# Side-chain edits in a minibinder against a bacterial thioesterase

The target was a bacterial thioesterase, an enzyme that hydrolyses thioester bonds; the sequence used may represent a single domain. Its binding site comprised a β-strand available for backbone pairing, an adjacent helix bearing nonpolar side chains, and nearby loops.

Target sequence: MNEHIFPSKLQLRIDWSELDYFGHVNNVSFFKYVQAARVNYWETIGINTMHRETNVGPMLASCKCDFKLPLFFPGQVTVHSRVEFIKNTSFGIHHHLINDKNELVAEAHDVMVMFDFGSNEKVNFPKEIRDRIEELEGKRF

Starting binder, 66 residues: VTLDEFERMVRSVEVRFHDGRAFVRVDLKSGVEIVVSWPASDGDDLDEIVDQGFFEASAAANAANN

A model of the two together, with the target as the first chain:
């Protein structure tokens, strides 16, 4: 049931170089984890191939991270991701960042715009990508 | 307040890109909101933008206390 809500998962090892002076993973690194999870979702639904073949792909418009609990080394962080919405030229992804104790340490929200990097213009959300997202998410947007 | 101490005061960070500018909004646990912005280049990494935003937000918070 929870997997139908967040169909994408990425587990990452925490690196000691990501710690601040107090031994907590710094806030910048949470954005790195979110970025890795976002890219993992793209790879699952074929966005990387579309971008290479057509020059059309997502451009990040915003990313927000809400910090709830600290992360520590050694350990892992698991990022659960789902598409939150799809609009005409934009879409959003919701992320839950989970520690080794299965506690929510952060939430994040991405907004991307579908963009033609050759013409430098926004484009309508491609039907093939929408269909793949809806299949993966088990719902229509 | 040091940068590491400032980091512990933060509830959330949001990065937005609009009209060739990067905006970083830092919401503190106290309820204070700090927004900084600068011209963004196409090659800037998200983590560099967040790092710059934290630095500028910390500086703004310290200036307000003086």
């Amino acid at each position: 049931m929870n997997e139908h809500i967040f169909p994408s998962k990425l587990q990452l090892r925490i690196d000691w170089s990501e710690l601040d002076y107090f031994g907590h993973v710094n806030n910048v690194s949470f954005f790195k984890y979110v970025q890795a999870a976002r890219v993992n979702y793209w790879e699952t639904i074929g966005i990387n191939t579309m971008h290479r073949e057509t020059n059309v792909g997502p451009m990040l418009a915003s990313c927000k991270c809400d910090f709830k609990l600290p992360l520590f080394f050694p350990g892992q962080v698991t990022v659960h991701s789902r598409v939150e919405f799809i609009k005409n030229t934009s879409f959003g992804i919701h992320h839950h960042l989970i520690n080794d104790k299965n506690e929510l340490v952060a939430e994040a929200h991405d907004v991307m715009v579908m963009f033609d990097f050759g013409s430098n213009e926004k484009v309508n959300f491609p039907k093939e990508i929408r269909d793949r997202i809806e299949e993966l998410e088990g719902k229509r947007f | 307040v040091t940068l590491d101490e400032f980091e512990r005061m933060v509830r959330s960070v949001e990065v937005r890109f609009h009209d060739g500018r990067a905006f970083v909004r830092v919401d503190l646990k106290s309820g204070v909101e700090i927004v900084v912005s600068w011209p963004a280049s196409d090659g800037d990494d998200l983590d560099e933008i967040v790092d710059q935003g934290f630095f500028e937000a910390s500086a703004a918070a310290n200036a307000a206390n003086n």

All structures and binding outcomes here are computed predictions, with no affinity measurements behind them.

In the starting complex, R11, V13, V15 and F17 of the binder's first strand formed backbone hydrogen bonds with target F67, C65, C63 and A61, respectively. The binder's first helix lay against the target loop around F22, and its second helix faced target V28, F31 and K32. Each mutant was built from, and compared with, the current lead, initially the starting binder.

## 1. V15K

Binder V15, in the first strand, shared a backbone hydrogen bond with target C63. Lysine here was predicted to diminish binding greatly, and the edit was dropped. The binder took a different pose in which K15 had no stable contact with the target. A long, charged side chain probably could not be accommodated within the paired strands.

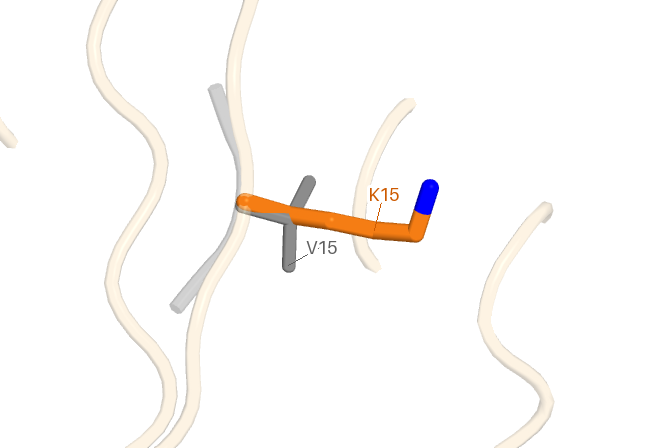
V15K with the earlier binder overlaid on the mutant's pose, the old side chain gray and the new one orange; target residues, blue in close-ups, are too distant to appear. Throughout, dashed lines are the polar contacts of just the one model drawn; the discussion ignores those that don't recur across predictions.

## 2. D47L

D47, on the binder's second helix, rested against target K32. The mutant was more likely to bind, by the model, and became the current lead. L47 kept the K32 contact and also reached target V28 and F31. Leucine probably suited this largely nonpolar patch better than a carboxylate, which is costly to remove from water even beside a lysine.

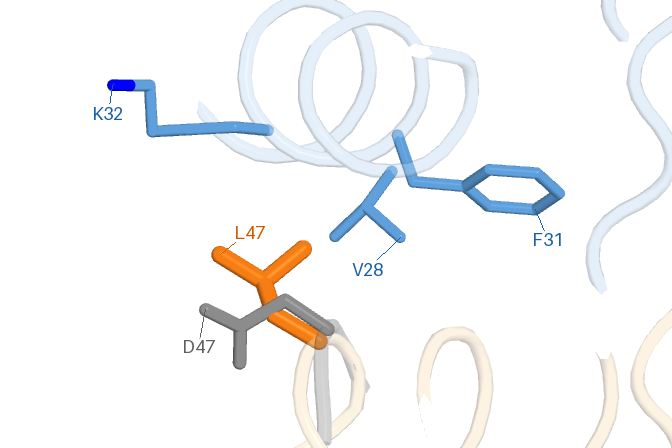
D47L with target V28, F31 and K32.

## 3. D42W

Binder loop residue D42 lay against target M59. Tryptophan was expected to reduce affinity sharply and was not kept. The pose shifted: W42 met target F67, K68, L69 and P70, while binder E7 lost its packing with target N26 and its hydrogen bond to the N27 backbone. The bulky indole may have been unable to fit beside M59.

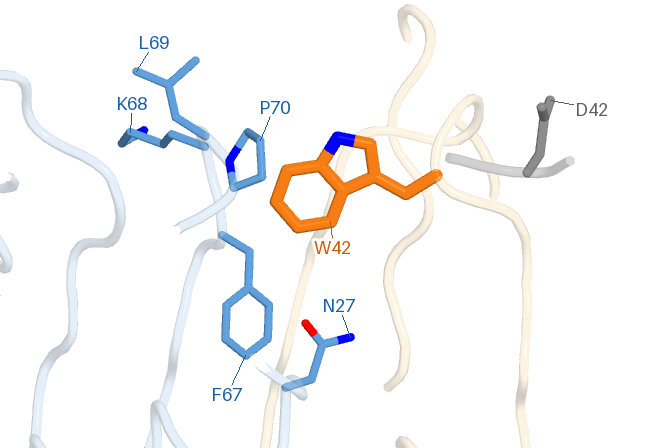
D42W with target N27, F67, K68, L69 and P70, the earlier binder overlaid on the mutant's pose.

## 4. E14R+L47Y

E14, in the binder's first strand, touched target K64, while binder L47 covered target V28, F31 and K32. This mutant ranked far lower, and neither edit was retained. The model could not place the binder reliably, leaving no new contacts to interpret. Arginine might have been repelled by K64, or tyrosine might have crowded the helical patch, but the effects could not be separated.

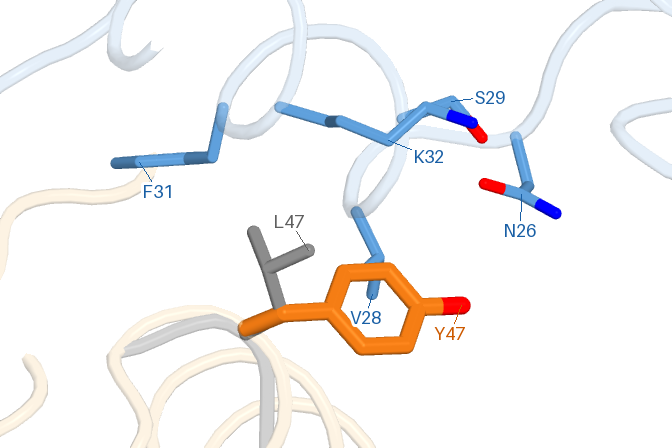
L47Y overlaid on the earlier pose, with target N26, V28, S29, F31 and K32.

## 5. D42P

Binder D42, the loop residue beside target M59, was next changed to proline. The edit was predicted to boost binding and joined D47L in the current lead. P42 still touched M59, with no additional partner. Its compact nonpolar ring may have suited methionine or steadied the loop, without the bulk of tryptophan.

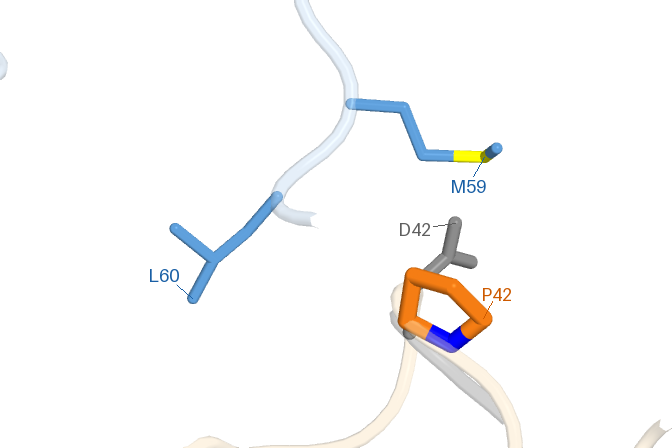
D42P with target M59 and L60.

## 6. V50T

V50, on the binder's second helix, sat against target V28 and F31. Threonine was expected to reduce affinity, so valine stayed. T50 held only F31, and binder L47 also lost touch with V28. Exchanging a methyl group for a hydroxyl probably loosened this nonpolar cluster despite the similar shape.

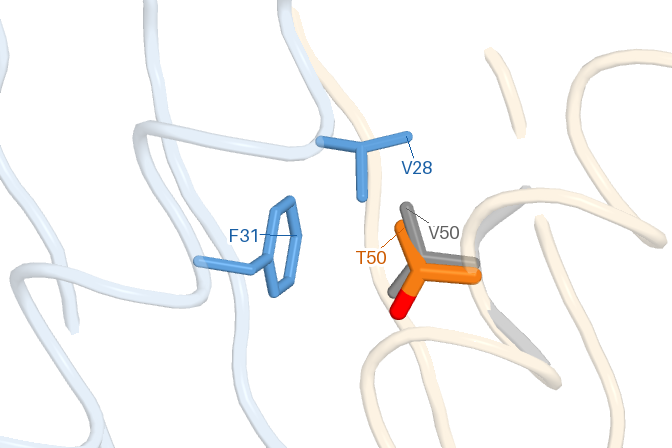
V50T with target V28 and F31.

## 7. D51A

Binder D51, also on the second helix, contacted target V28. Alanine left predicted binding essentially unchanged and was not adopted. A51 only grazed V28, while binder F17 gained packing against target A61. The aspartate side chain apparently contributed little, or the two small changes offset each other.

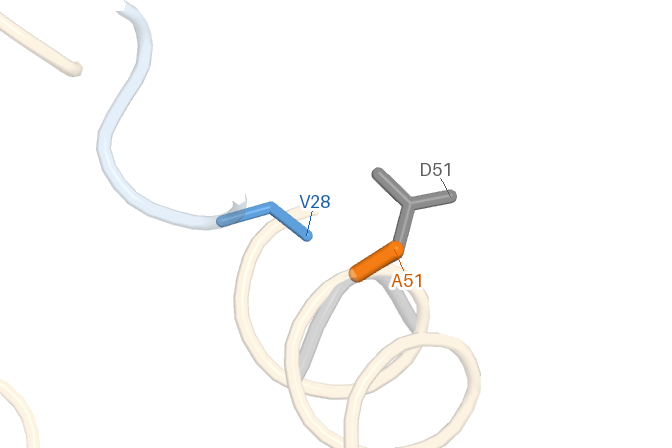
D51A with target V28.

## 8. V13K

V13, in the binder's first strand, nestled against target F31 and F67 and paired through its backbone with target C65. The lysine mutant was far less likely to bind, by the model, and was discarded. No dependable binding pose emerged. Burying a charge against two aromatic rings was the likely obstacle.

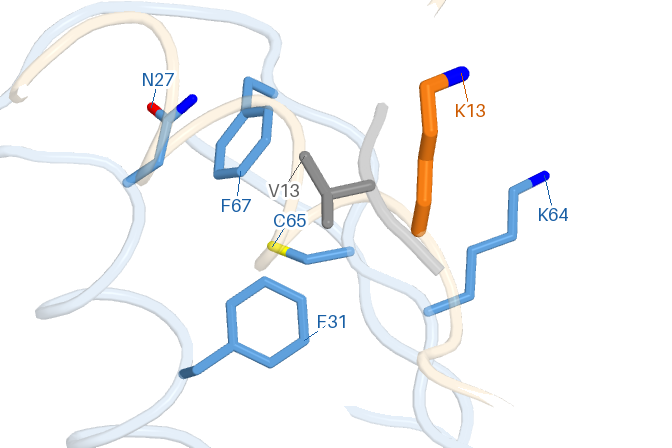
V13K overlaid on the earlier pose, with target N27, F31, K64, C65 and F67.

## 9. R8Q

R8, on the binder's first helix, had initially formed a salt bridge with target D20, but in the current lead it leaned on target F22. With glutamine the design ranked about the same, and arginine remained. Q8 kept F22 and formed hydrogen bonds with target D20 and H24, while binder E7 lost its bond to the target N27 backbone. The new bonds may have offered little advantage over bonds to water.

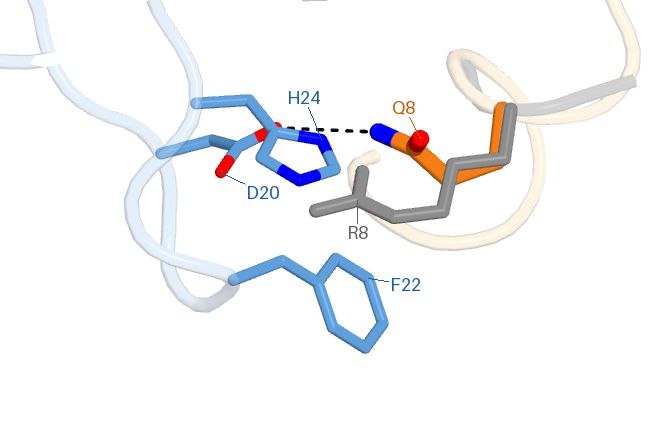
R8Q with target D20, F22 and H24.

## 10. V50Q

Glutamine replaced binder V50, the second-helix contact with target V28 and F31. A large loss of affinity was predicted, and the edit was rejected. Q50 still touched both residues, and binder V15 gained contact with F31, so the contacts alone did not explain the result. As with threonine, a polar group was probably costly to bury here.

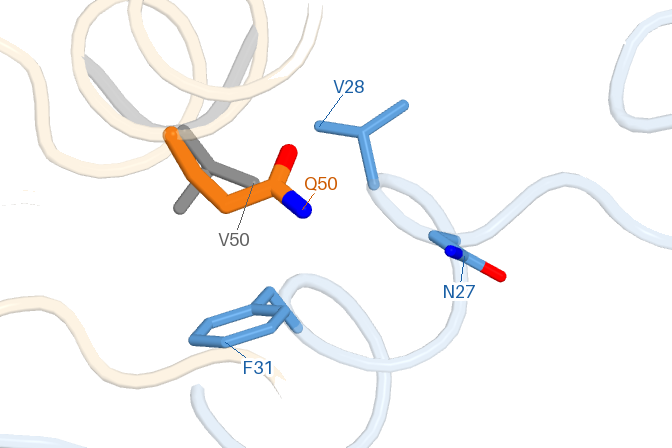
V50Q with target N27, V28 and F31.

## 11. L47M

Binder L47 spanned V28, F31 and K32 of the target helix. Methionine was expected to give similar affinity, and leucine was retained. M47 preserved those contacts and extended to target Q35. Either aliphatic side chain seemed able to cover the patch, with no evident benefit from the longer reach.

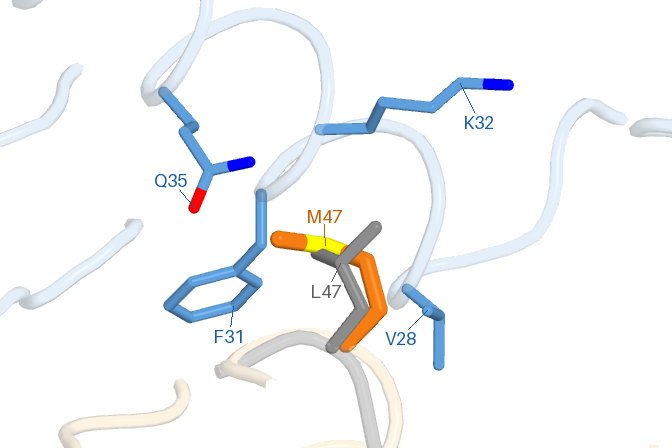
L47M with target V28, F31, K32 and Q35.

## 12. D27S+S41D

Neither D27, in the binder's second strand, nor S41, in a binder loop, made lasting contact with the target. The mutant was about as likely to bind as the current lead, by the model, and was not carried forward. Both new residues also stayed clear of the interface, which probably explained the neutral result.

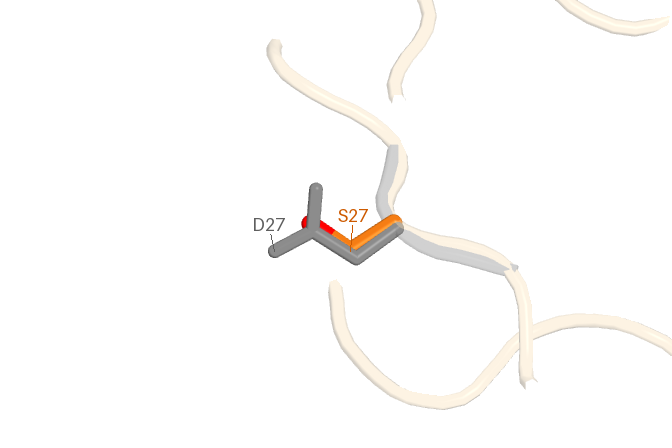
D27S, with no target residue near enough to be shown.

## 13. V13L

Binder strand residue V13, adjoining target F31 and F67, was enlarged to leucine. Predicted binding hardly moved, so valine stayed. L13 kept F31 and the backbone bond to target C65 but no longer packed against F67. Taken with V13K, this suggested that nonpolar character mattered more here than exact shape.

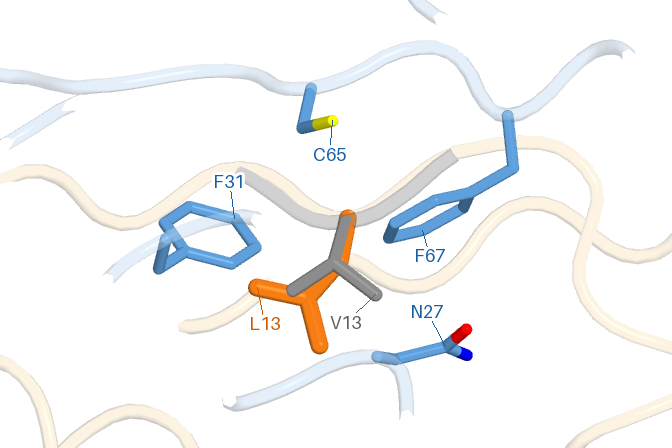
V13L with target N27, F31, C65 and F67.

## 14. E7A

E7, on the binder's first helix, touched target N26 and N27, hydrogen-bonded to the N27 backbone, and sat near the similarly charged target D20. The alanine mutant ranked about level with the current lead and did not replace it. A7 merely brushed N27. Relief of charge repulsion may have balanced the lost contacts, or those contacts may have been worth little.

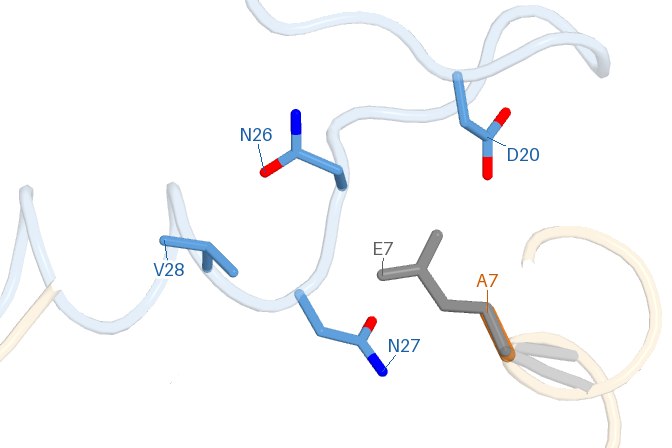
E7A with target D20, N26, N27 and V28.

## 15. G43R+F54L

Binder loop residue G43 had no consistent target partner, and F54, on the second helix, only skimmed target N27. Together the edits were expected to enhance affinity, and both entered the current lead. R43 lay against target F117 and hydrogen-bonded to target N120, while L54 made marginal contact with N27 and V28. Arginine can rest on an aromatic ring while donating hydrogen bonds, so the extended interface offered a plausible explanation, but neither edit was tested alone.

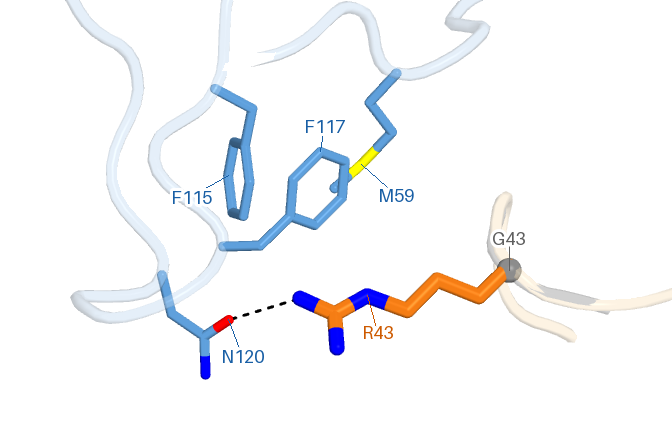
G43R with target M59, F115, F117 and N120.

## 16. E7K

In the current lead, binder E7 touched target N27 and hydrogen-bonded to its backbone. Reversing the charge had little effect on predicted affinity, and glutamate was kept. K7 scarcely reached N27, whereas binder L54 now packed against it. Binder D4 lost both its contact and its like-charge proximity with target D20. These small adjustments may have cancelled out.

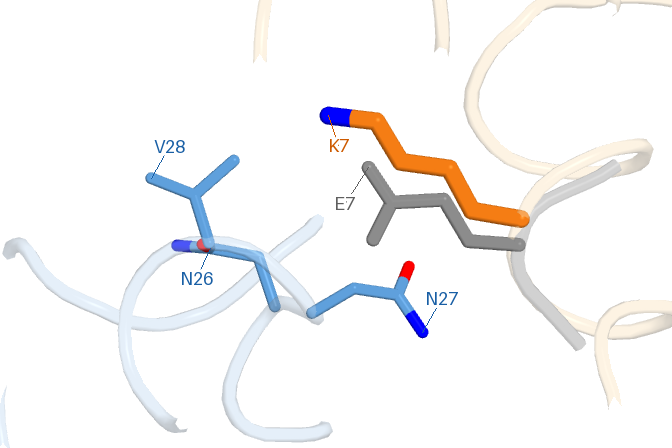
E7K with target N26, V28 and N27.

## 17. E7Q

Binder E7, the first-helix partner of target N27, was changed to its neutral amide counterpart. The model again indicated comparable binding, and the current lead stood. Q7 preserved the contacts with N27 and added a hydrogen bond from its own backbone. Since alanine, lysine and glutamine all performed like glutamate, this position appeared to be permissive.

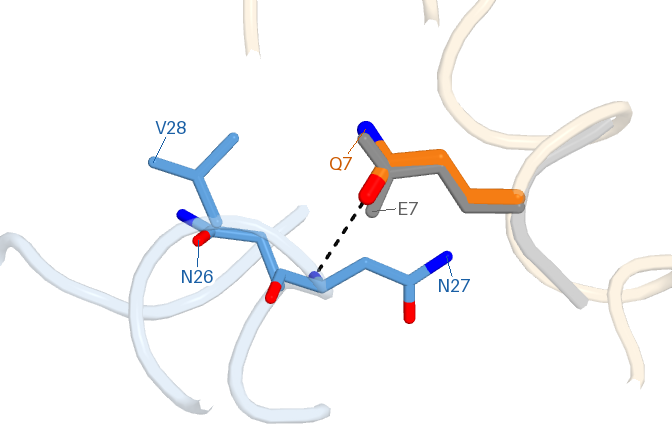
E7Q with target N26, N27 and V28.

## Final design and interface preferences

The best design was mutant 15, which carried D42P+G43R+D47L+F54L. It ranked far higher than the starting binder, and its interface was modelled with confidence.

Final binder: VTLDEFERMVRSVEVRFHDGRAFVRVDLKSGVEIVVSWPASPRDDLLEIVDQGLFEASAAANAANN

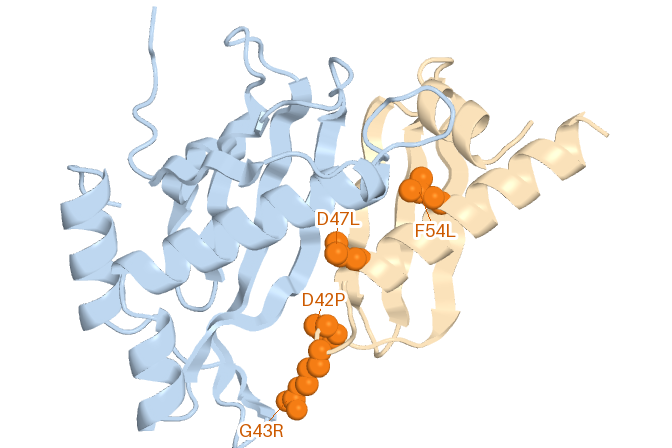
The final complex, with the target pale blue, the binder pale orange and side chains that differ from the start shown as orange spheres.

The predictions favored a binder that paired its first strand with target A61 to C65 and F67 and covered target V28 and F31 with aliphatic side chains. On the binder, this meant valine or leucine at position 13, valine at 15, leucine or methionine at 47, and valine at 50. In the binder loop, they favored proline at 42 beside target M59. Arginine at 43, reaching target F117 and N120, was favored in combination with leucine at 54. Binder positions 7, 8, 27, 41 and 51 tolerated the edits tried, and extra hydrogen bonds from the first helix brought no predicted gain.

The changes to avoid, by the model, were lysine at binder position 13 or 15, a polar side chain at 50, tryptophan at 42, and the combination E14R+L47Y. Overall, the predictions favored moderately sized nonpolar side chains at the center of the interface, with polar and charged groups left to its rim.